# Substitutions in a minibinder against a small GTP-binding protein domain

The target, from a small GTP-binding protein domain-containing protein: MKALYRIALVGNPNCGKTTLFNALTGAHQRVGNWPGVTVERKNGEYLFRGLRFEVVDLPGTYSLDVTDQEISLDEKLARDYVHGNDADLLINIVDAANLERNLYLTSQLAEMRVPLLVVLNMVDVAEVRG

The starting 88-residue minibinder: QKKFKYYFLIIPDDDDDDDDPNYIYIAPIDFNEDDEEFEIDFDNAYVFDIPKKKLRKATDSNKKRAKRRFFDDFDEELFFFILSLLYR

Predicted structure:
Amino acid sequence: MKALYRIALVGNPNCGKTTLFNALTGAHQRVGNWPGVTVERKNGEYLFRGLRFEVVDLPGTYSLDVTDQEISLDEKLARDYVHGNDADLLINIVDAANLERNLYLTSQLAEMRVPLLVVLNMVDVAEVRG
Amino acid sequence: QKKFKYYFLIIPDDDDDDDDPNYIYIAPIDFNEDDEEFEIDFDNAYVFDIPKKKLRKATDSNKKRAKRRFFDDFDEELFFFILSLLYR
């Protein structure tokens, strides 16, 4: 439905996702909990050029693998949201100083058939390498 | 600290002349605030090799395929909105 666009931020823990979310949302931020649990769910809502937008800050996750391995509740919430195909756009925040680990998640997101925007954080550190 | 660079990932379609599903394409985004326009810089695109976890420059064939996929799959108003926020 074009009346409301949903945008979700996804990335490894500590990739700078929260910093970007706070910069994006500012005073538009709303905080609640994910259904049935006490994990914070942060949203920003906007009206832009007659269209409505919602930005959701997902909990940090390292992968979308569905295995028997232990995962935190936060990772489960993020995986379930992404697999539920509720987002019209995913924004993947990637720590450029740790590309290999961060891009593993990116590769899994790329397979999801949802448009994906990558945001590189820590670019100044990465330029020193090269 | 904290300069973000924005890139767009493009997923090959399995139906098309997909050479290898183990690659994804990453292209820089140029945002022109004065003209209220954005452009995907396919000329400077990269390919990420998923098994090897290595990034390399895209070939001309990769760039052409990435460009076609972008125009087939994406809502420009959504991208303009998010880029307007990111560049603010």

The site has three parts. The binder's first strand pairs with the target strand running from Leu116 to Asn121. Its second helix covers a hydrophobic surface that includes target Ile7, Tyr46, Phe48 and Leu89. Side chains from its other strands and loops meet the target helix around Leu103, Ser107 and Ala110.

Every structure and outcome here is a computed prediction, not a laboratory measurement. Each mutant is compared with its parent, the best design so far, and only improvements are carried forward. Residues belong to the binder unless marked as the target's.

## Tyr7 to Phe, Ile82 to Val

This pair is likely a wash. Phe7 loses the backbone hydrogen bond to target Val118, while the shorter Val82 trades target Ile7 for Leu117. The helix keeps its hydrophobic footing on target Leu89 and Ile91.

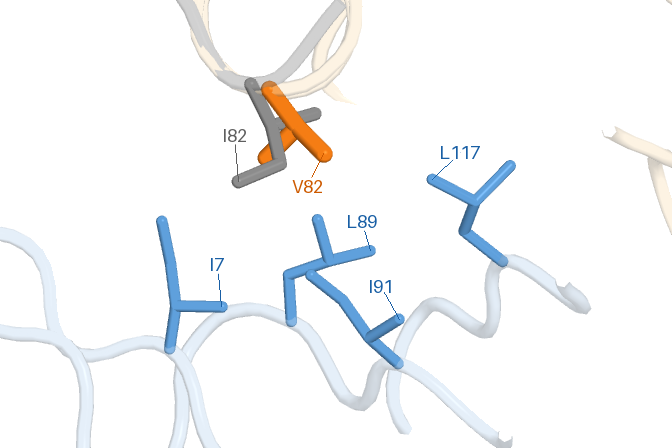
Ile82 to Val, with the old side chain gray, the new one orange, and target Ile7, Leu89, Ile91 and Leu117 blue. Each close-up shows one of several predicted models, with close polar atoms joined by dashes; a bond that most other predictions lack is treated as absent in the text.

## Phe4 to Val, Phe48 to Ile

This mutant's affinity probably stays level with the parent's. Val4 gives up the ring's packing against target Leu20, Val119 and Asn121, at surprisingly little cost. Ile48 still covers target Leu103.

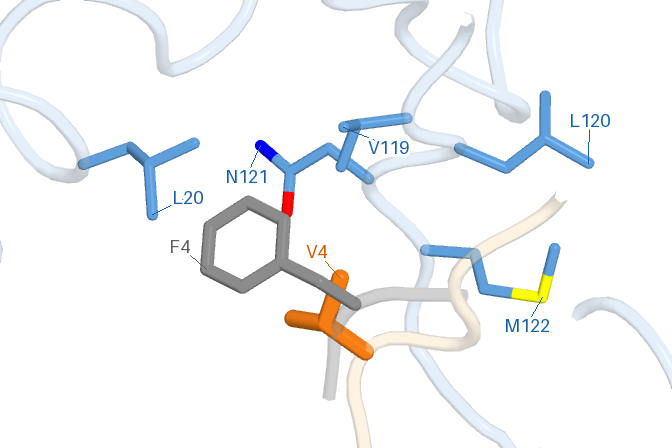
Phe4 to Val beside target Leu20, Val119 and Asn121.

## Phe8 to Asn, Leu9 to Ile, Ile24 to Trp, Arg88 to Tyr

When these substitutions enter the parent, predicted binding declines. In the parent, Phe8 and Leu9 lie against target Leu116, Ile24 meets target Ser107 and Ala110, and Arg88 hydrogen-bonds to the target backbone. The mutant cannot be placed reliably, so its contacts identify no culprit.

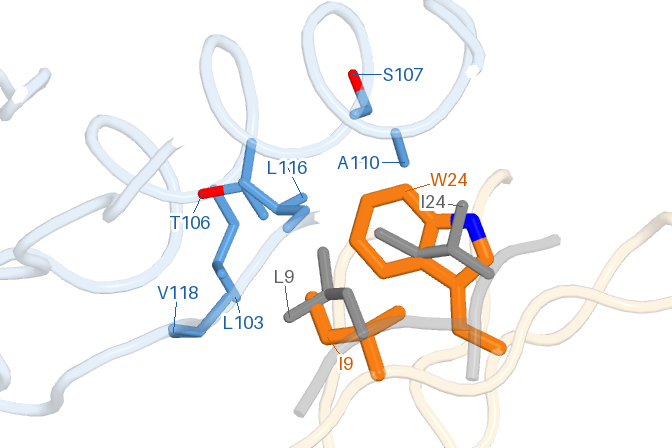
Leu9 to Ile and Ile24 to Trp near target Thr106, Ser107, Ala110 and Leu116.

## Lys3 to Met, Phe4 to Gln, Phe8 to Tyr, Phe80 to Met

Modelled binding holds steady against the parent. The first strand slips by a residue: Tyr8 replaces Tyr7 opposite target Val118, and Gln4 pairs with target Met122. Backbone hydrogen bonds can form in either register, which may explain the tolerance. Met80 only grazes target Phe48 and Arg49, where the ring had packed.

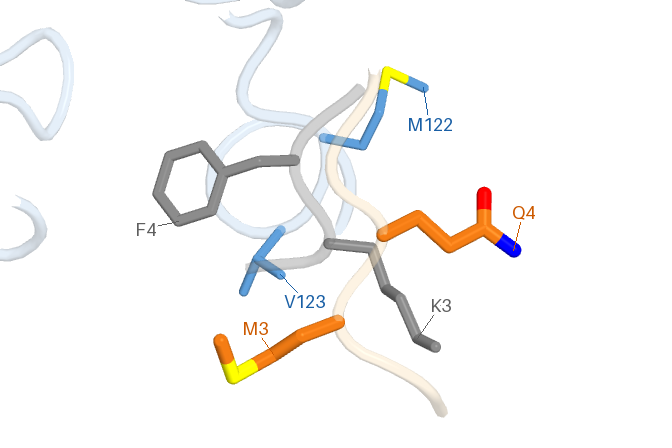
Phe4 to Gln and Lys3 to Met near target Met122 and Val123, with the old binder laid onto the new pose.

## Tyr6 to Phe, Ile11 to Phe, Asn62 to Glu, Phe81 to Tyr

Consider these together: expected affinity falls below the parent's. No dependable pose emerges. The parent's Phe81 sits among target Ile7, Tyr46, Phe48 and Phe53, where a hydroxyl might be costly to bury. But Tyr6 and Ile11 also touch the target, so the cause stays open.

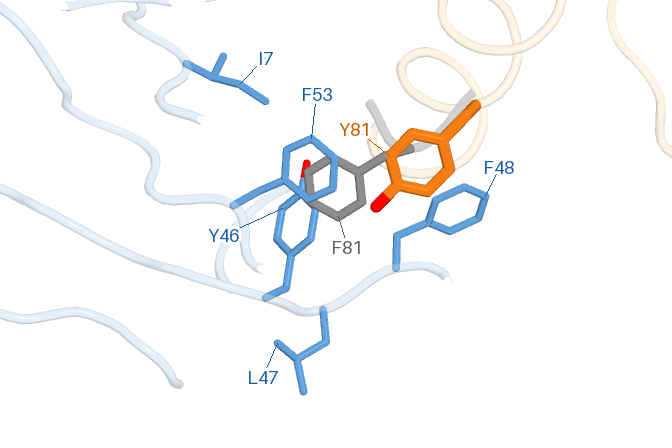
Phe81 to Tyr among target Ile7, Tyr46, Phe48 and Phe53.

## Lys5 to Leu, Tyr7 to Phe, Ile11 to Phe, Ile82 to Leu

This set likely makes little difference. The pose shifts, with Leu5 adding contact with target Met122, Phe11 reaching target Leu116, and Leu82 moving onto target Leu117. Positions 7 and 9 lose their backbone hydrogen bonds, perhaps cancelling the new packing.

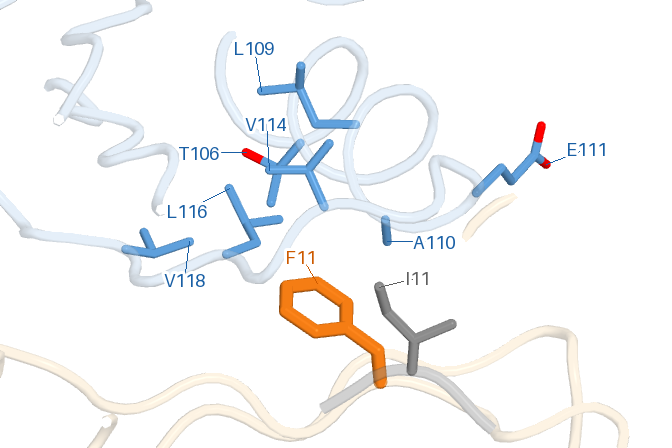
Ile11 to Phe near target Ala110, Glu111 and Leu116.

## Leu9 to Phe, Ile82 to Leu

This mutant's affinity probably sinks below the parent's, and its pose is uncertain. Leu82 is tolerated in the previous combination, so suspicion falls on Phe9. Leu9 fits between the target's helix and strand, against Thr106, Leu116 and Val118, where a rigid ring may be hard to accommodate.

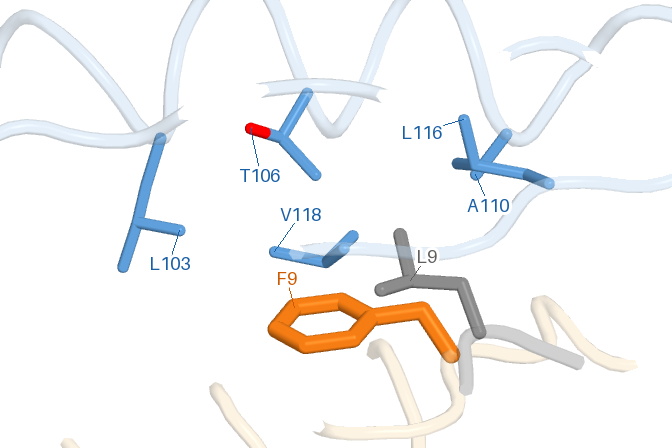
Leu9 to Phe among target Thr106, Leu116 and Val118.

## Tyr7 to Arg, Glu36 to Arg

With both arginines introduced, computed binding weakens, and no reliable pose remains. In the parent, Tyr7 rests on target Leu120 and Glu36 forms a salt bridge with target Arg49. Positive charge could be unwelcome at either position, but this pair cannot distinguish them.

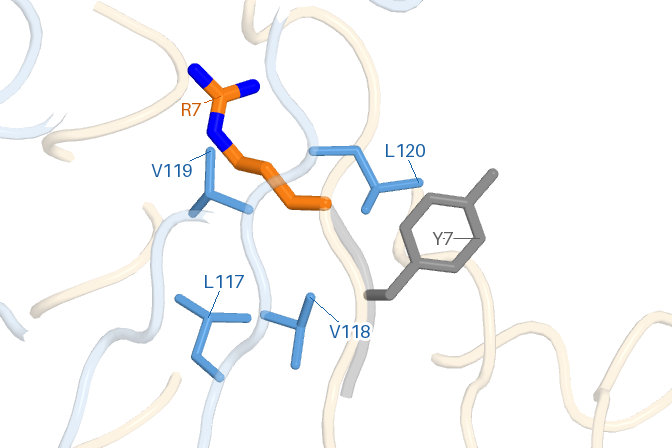
Tyr7 to Arg beside target Val118 and Leu120, with the mutant laid onto the parent's pose.

## Leu9 to Arg, Ile82 to Val

Predicted binding matches the parent's. Arg9 lies against target Ala110 and Leu116, presumably using its flexible aliphatic stem in place of leucine. Val82 loses target Ile7 but keeps target Leu89 and Ile91.

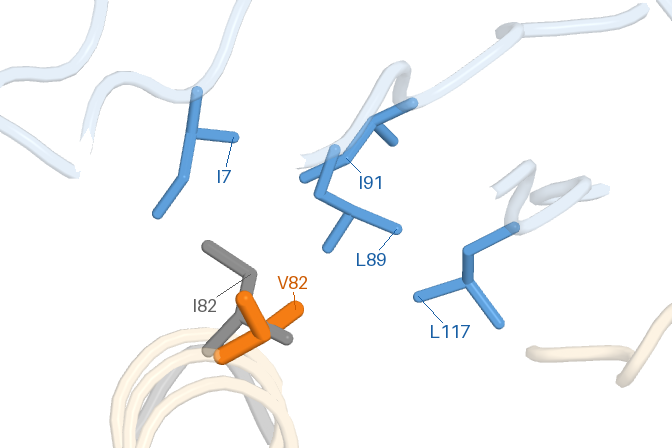
Ile82 to Val near target Ile7, Leu89 and Ile91.

## Tyr6 to Phe, Phe81 to Tyr

Take this pair alone: expected affinity is lowered, again without a trustworthy pose. The other substitutions in the earlier set are therefore not needed for a loss. Burying the Tyr81 hydroxyl remains plausible, although removing the hydroxyl from Tyr6, which sits on target Val119, could also matter.

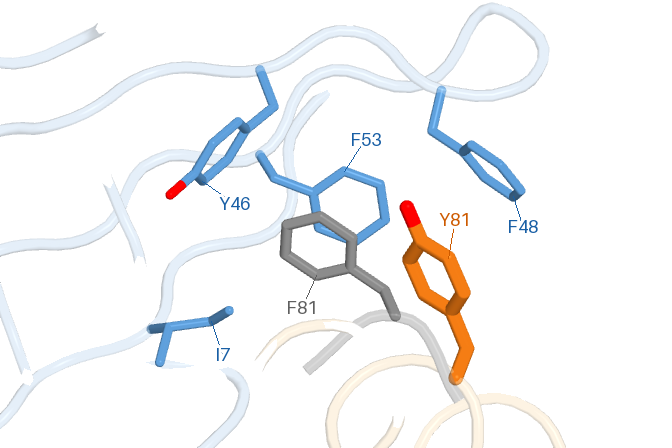
Phe81 to Tyr with target Ile7, Tyr46, Phe48 and Phe53.

## Glu36 to Arg, Leu78 to Val

These substitutions are likely neutral. Arg36 loses the salt bridge to target Arg49, and Val78 retains only target Tyr5 from leucine's broad footprint. The bridge thus looks dispensable, which points toward Arg7 in the earlier double-arginine loss.

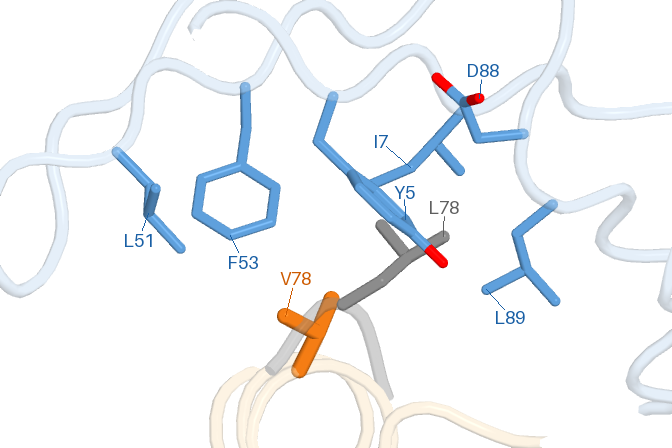
Leu78 to Val near target Tyr5, Ile7, Phe53 and Leu89.

## Lys3 to Asn, Ile11 to Lys, Phe81 to Leu, Leu85 to Arg

This mutant's affinity probably rises far above the parent's, and it becomes the new parent. Asn3 extends the strand pairing to target Met122. Lys11 keeps the contact with target Ala110 and adds a salt bridge to target Glu111, while nearby Asp13 gains one to target Arg113.

Where Leu85 meets only target Tyr46, Arg85 lies along target Leu24, Tyr46 and Phe48 and hydrogen-bonds to the backbone of that leucine. Both new basic residues seem to offer a stem for packing and a tip for polar bonding. Leu81 makes much less contact than the ring it replaces. No single substitution can take the credit.

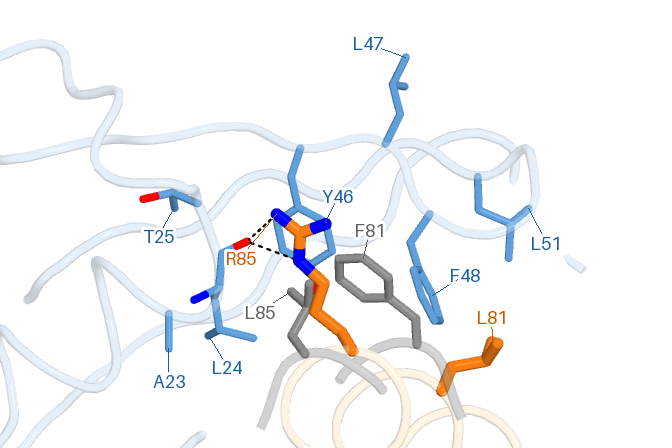
Leu85 to Arg and Phe81 to Leu near target Leu24, Tyr46 and Phe48.

## Leu9 to Val, Phe48 to Tyr

Modelled binding improves over the parent, and both substitutions are carried forward. The parent's Leu9 now packs only against target Val118, whereas Val9 also restores packing and backbone pairing with target Leu116, consistent with valine's preference for strands. Tyr48 keeps the ring's contacts with target Glu100, Leu103 and Tyr104, adds target Ser107, and hydrogen-bonds to the target Glu100 backbone. Either or both could supply the gain.

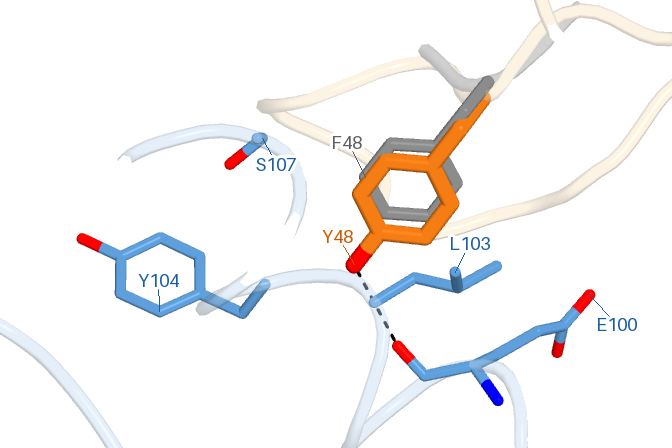
Phe48 to Tyr against target Glu100, Leu103, Tyr104 and Ser107.

## Lys5 to Val, Ile24 to Leu

Computed binding deteriorates relative to the parent. Val5 preserves the contacts with target Leu120 and Met122, and Leu24 those with target Thr106 and Ser107, so the local contacts do not explain it. The cost may be indirect, since Lys11 loses its salt bridge to target Glu111.

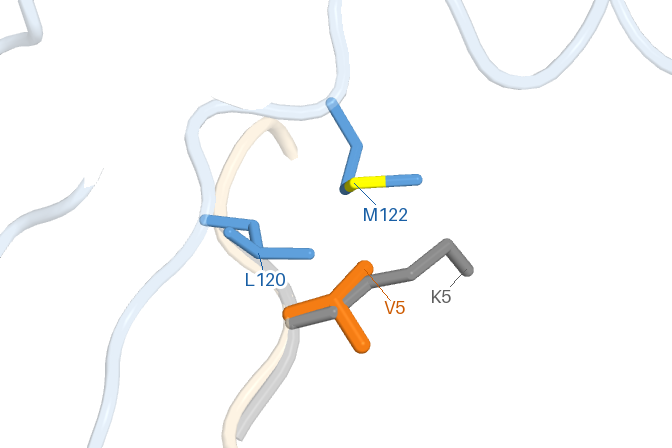
Lys5 to Val beside target Leu120 and Met122.

## Lys53 to Gly, Lys54 to Arg

Consider these neighbours: predicted affinity is neither raised nor lowered. Gly53 gives up packing against target Tyr104, and Arg54 touches target Glu100 without the former salt bridge. Neither lysine appears essential.

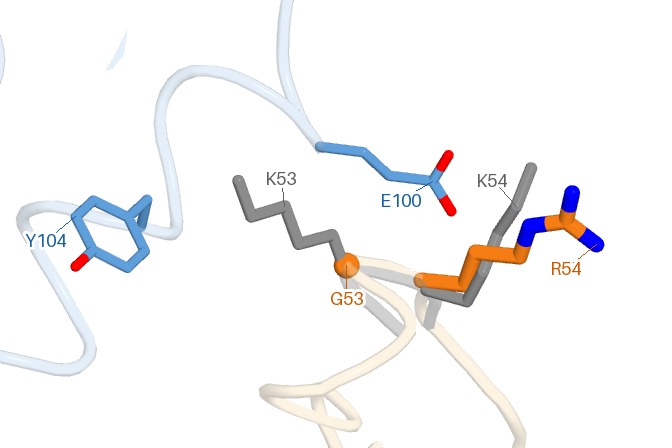
Lys53 to Gly and Lys54 to Arg near target Glu100 and Tyr104.

## Val9 to Ile, Phe74 to Ile

This pair is likely a large setback. Ile9 reaches target Thr106 but loses the backbone bond to target Leu116, as though the extra methyl group holds the strands apart. Ile74 loses the ring's contact with target Pro115, and the Lys11 salt bridge also goes. These losses cluster at one end of the paired strands and may compound each other.

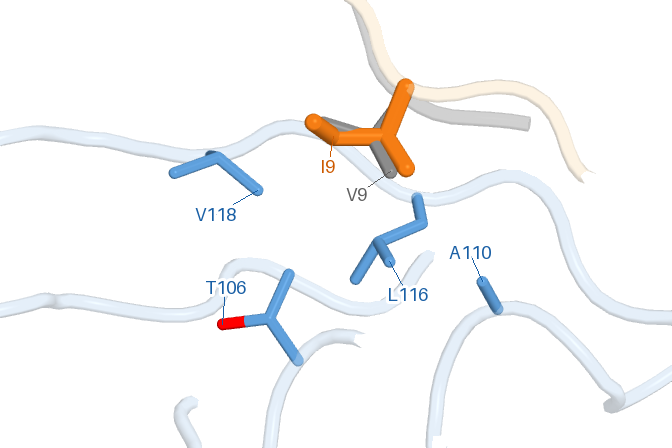
Val9 to Ile among target Thr106, Ala110, Leu116 and Val118.

## Tyr7 to Glu, Lys54 to Ala, Phe79 to Leu, Arg88 to Ser

This mutant's affinity probably remains near the parent's. Glu7 keeps the backbone bond to target Val118 and the packing against target Leu120, so a ring seems unnecessary there. Ala54 drops the salt bridge to target Glu100, and Leu79 retains only target Leu117. Position 88 has no stable contact before or after. A restored bridge from Glu36 to target Arg49 may offset some of the losses.

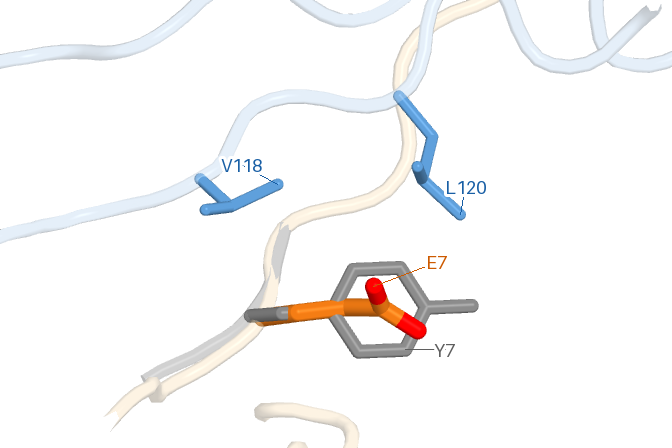
Tyr7 to Glu beside target Val118 and Leu120.

## Phe74 to Ala, Arg88 to Met

When this pair enters the parent, predicted binding declines. Met88 gains contact with target Phe48, but Ala74 no longer reaches target Pro115. Aromatic rings stack well on proline, and both mutants that remove this ring fare worse, making Phe74 the likelier loss.

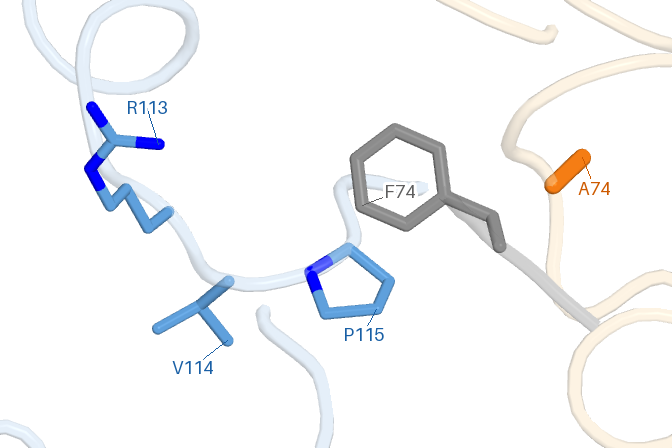
Phe74 to Ala near target Arg113, Val114 and Pro115.

## Asn3 to Ser, Lys5 to Pro, Tyr7 to Lys, Lys54 to Arg

Modelled binding deteriorates sharply against the parent. Pro5 has no amide hydrogen to donate, and the backbone bond to target Leu120 disappears. Ser3 lets go of target Met122, and Phe4 leaves target Thr19, Leu20 and Val119, suggesting that proline frays this end of the strand. Lys7 keeps its contacts while Arg54 loses target Glu100, and either could also contribute.

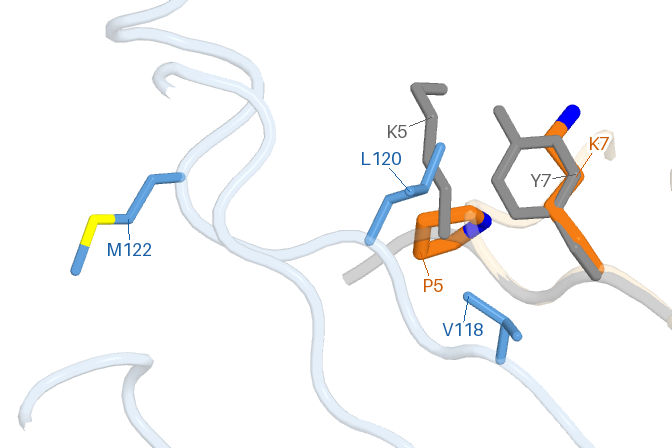
Tyr7 to Lys and Lys5 to Pro along target Val118, Leu120 and Met122.

## The final design

The best design combines Lys3 to Asn, Leu9 to Val, Ile11 to Lys, Phe48 to Tyr, Phe81 to Leu and Leu85 to Arg. It is predicted to bind far better than the start, with a confidently modelled interface.

Its sequence: QKNFKYYFVIKPDDDDDDDDPNYIYIAPIDFNEDDEEFEIDFDNAYVYDIPKKKLRKATDSNKKRAKRRFFDDFDEELFFLILSRLYR

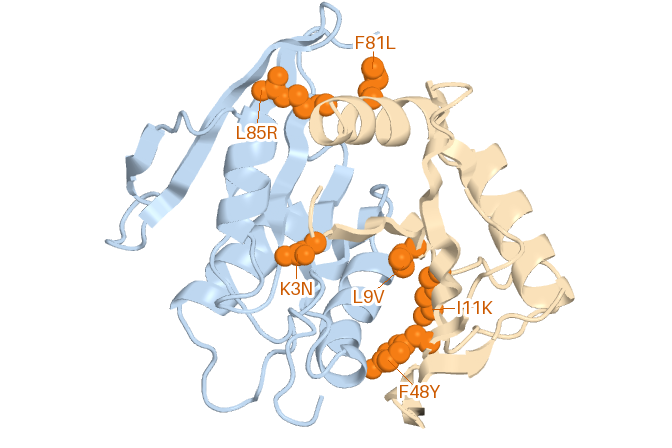
The final complex, with the target pale blue, the binder pale orange, and side chains that differ from the start as orange spheres.

## What this target wants from a binder

The predictions favor backbone pairing from binder positions 3, 5, 7 and 9 to target Met122, Leu120, Val118 and Leu116. Compact valine suits position 9, whereas isoleucine and phenylalanine appear only in losing combinations. So do proline or valine at 5 and positive charge at 7, though none is tested alone.

Around that strand, they favor side chains that both pack and make a polar bond: Lys11 at target Glu111, Tyr48 at the target Glu100 backbone, and Arg85 at the target Leu24 backbone. The salt bridges from positions 36 and 54 look optional.

On the hydrophobic surface, they favor keeping the Phe74 ring against target Pro115, with nonpolar residues at 78, 79, 82 and 86. Smaller side chains are tolerated at 78, 79 and 82. Position 81 accepts leucine, but tyrosine there is best avoided, at least alongside phenylalanine at 6.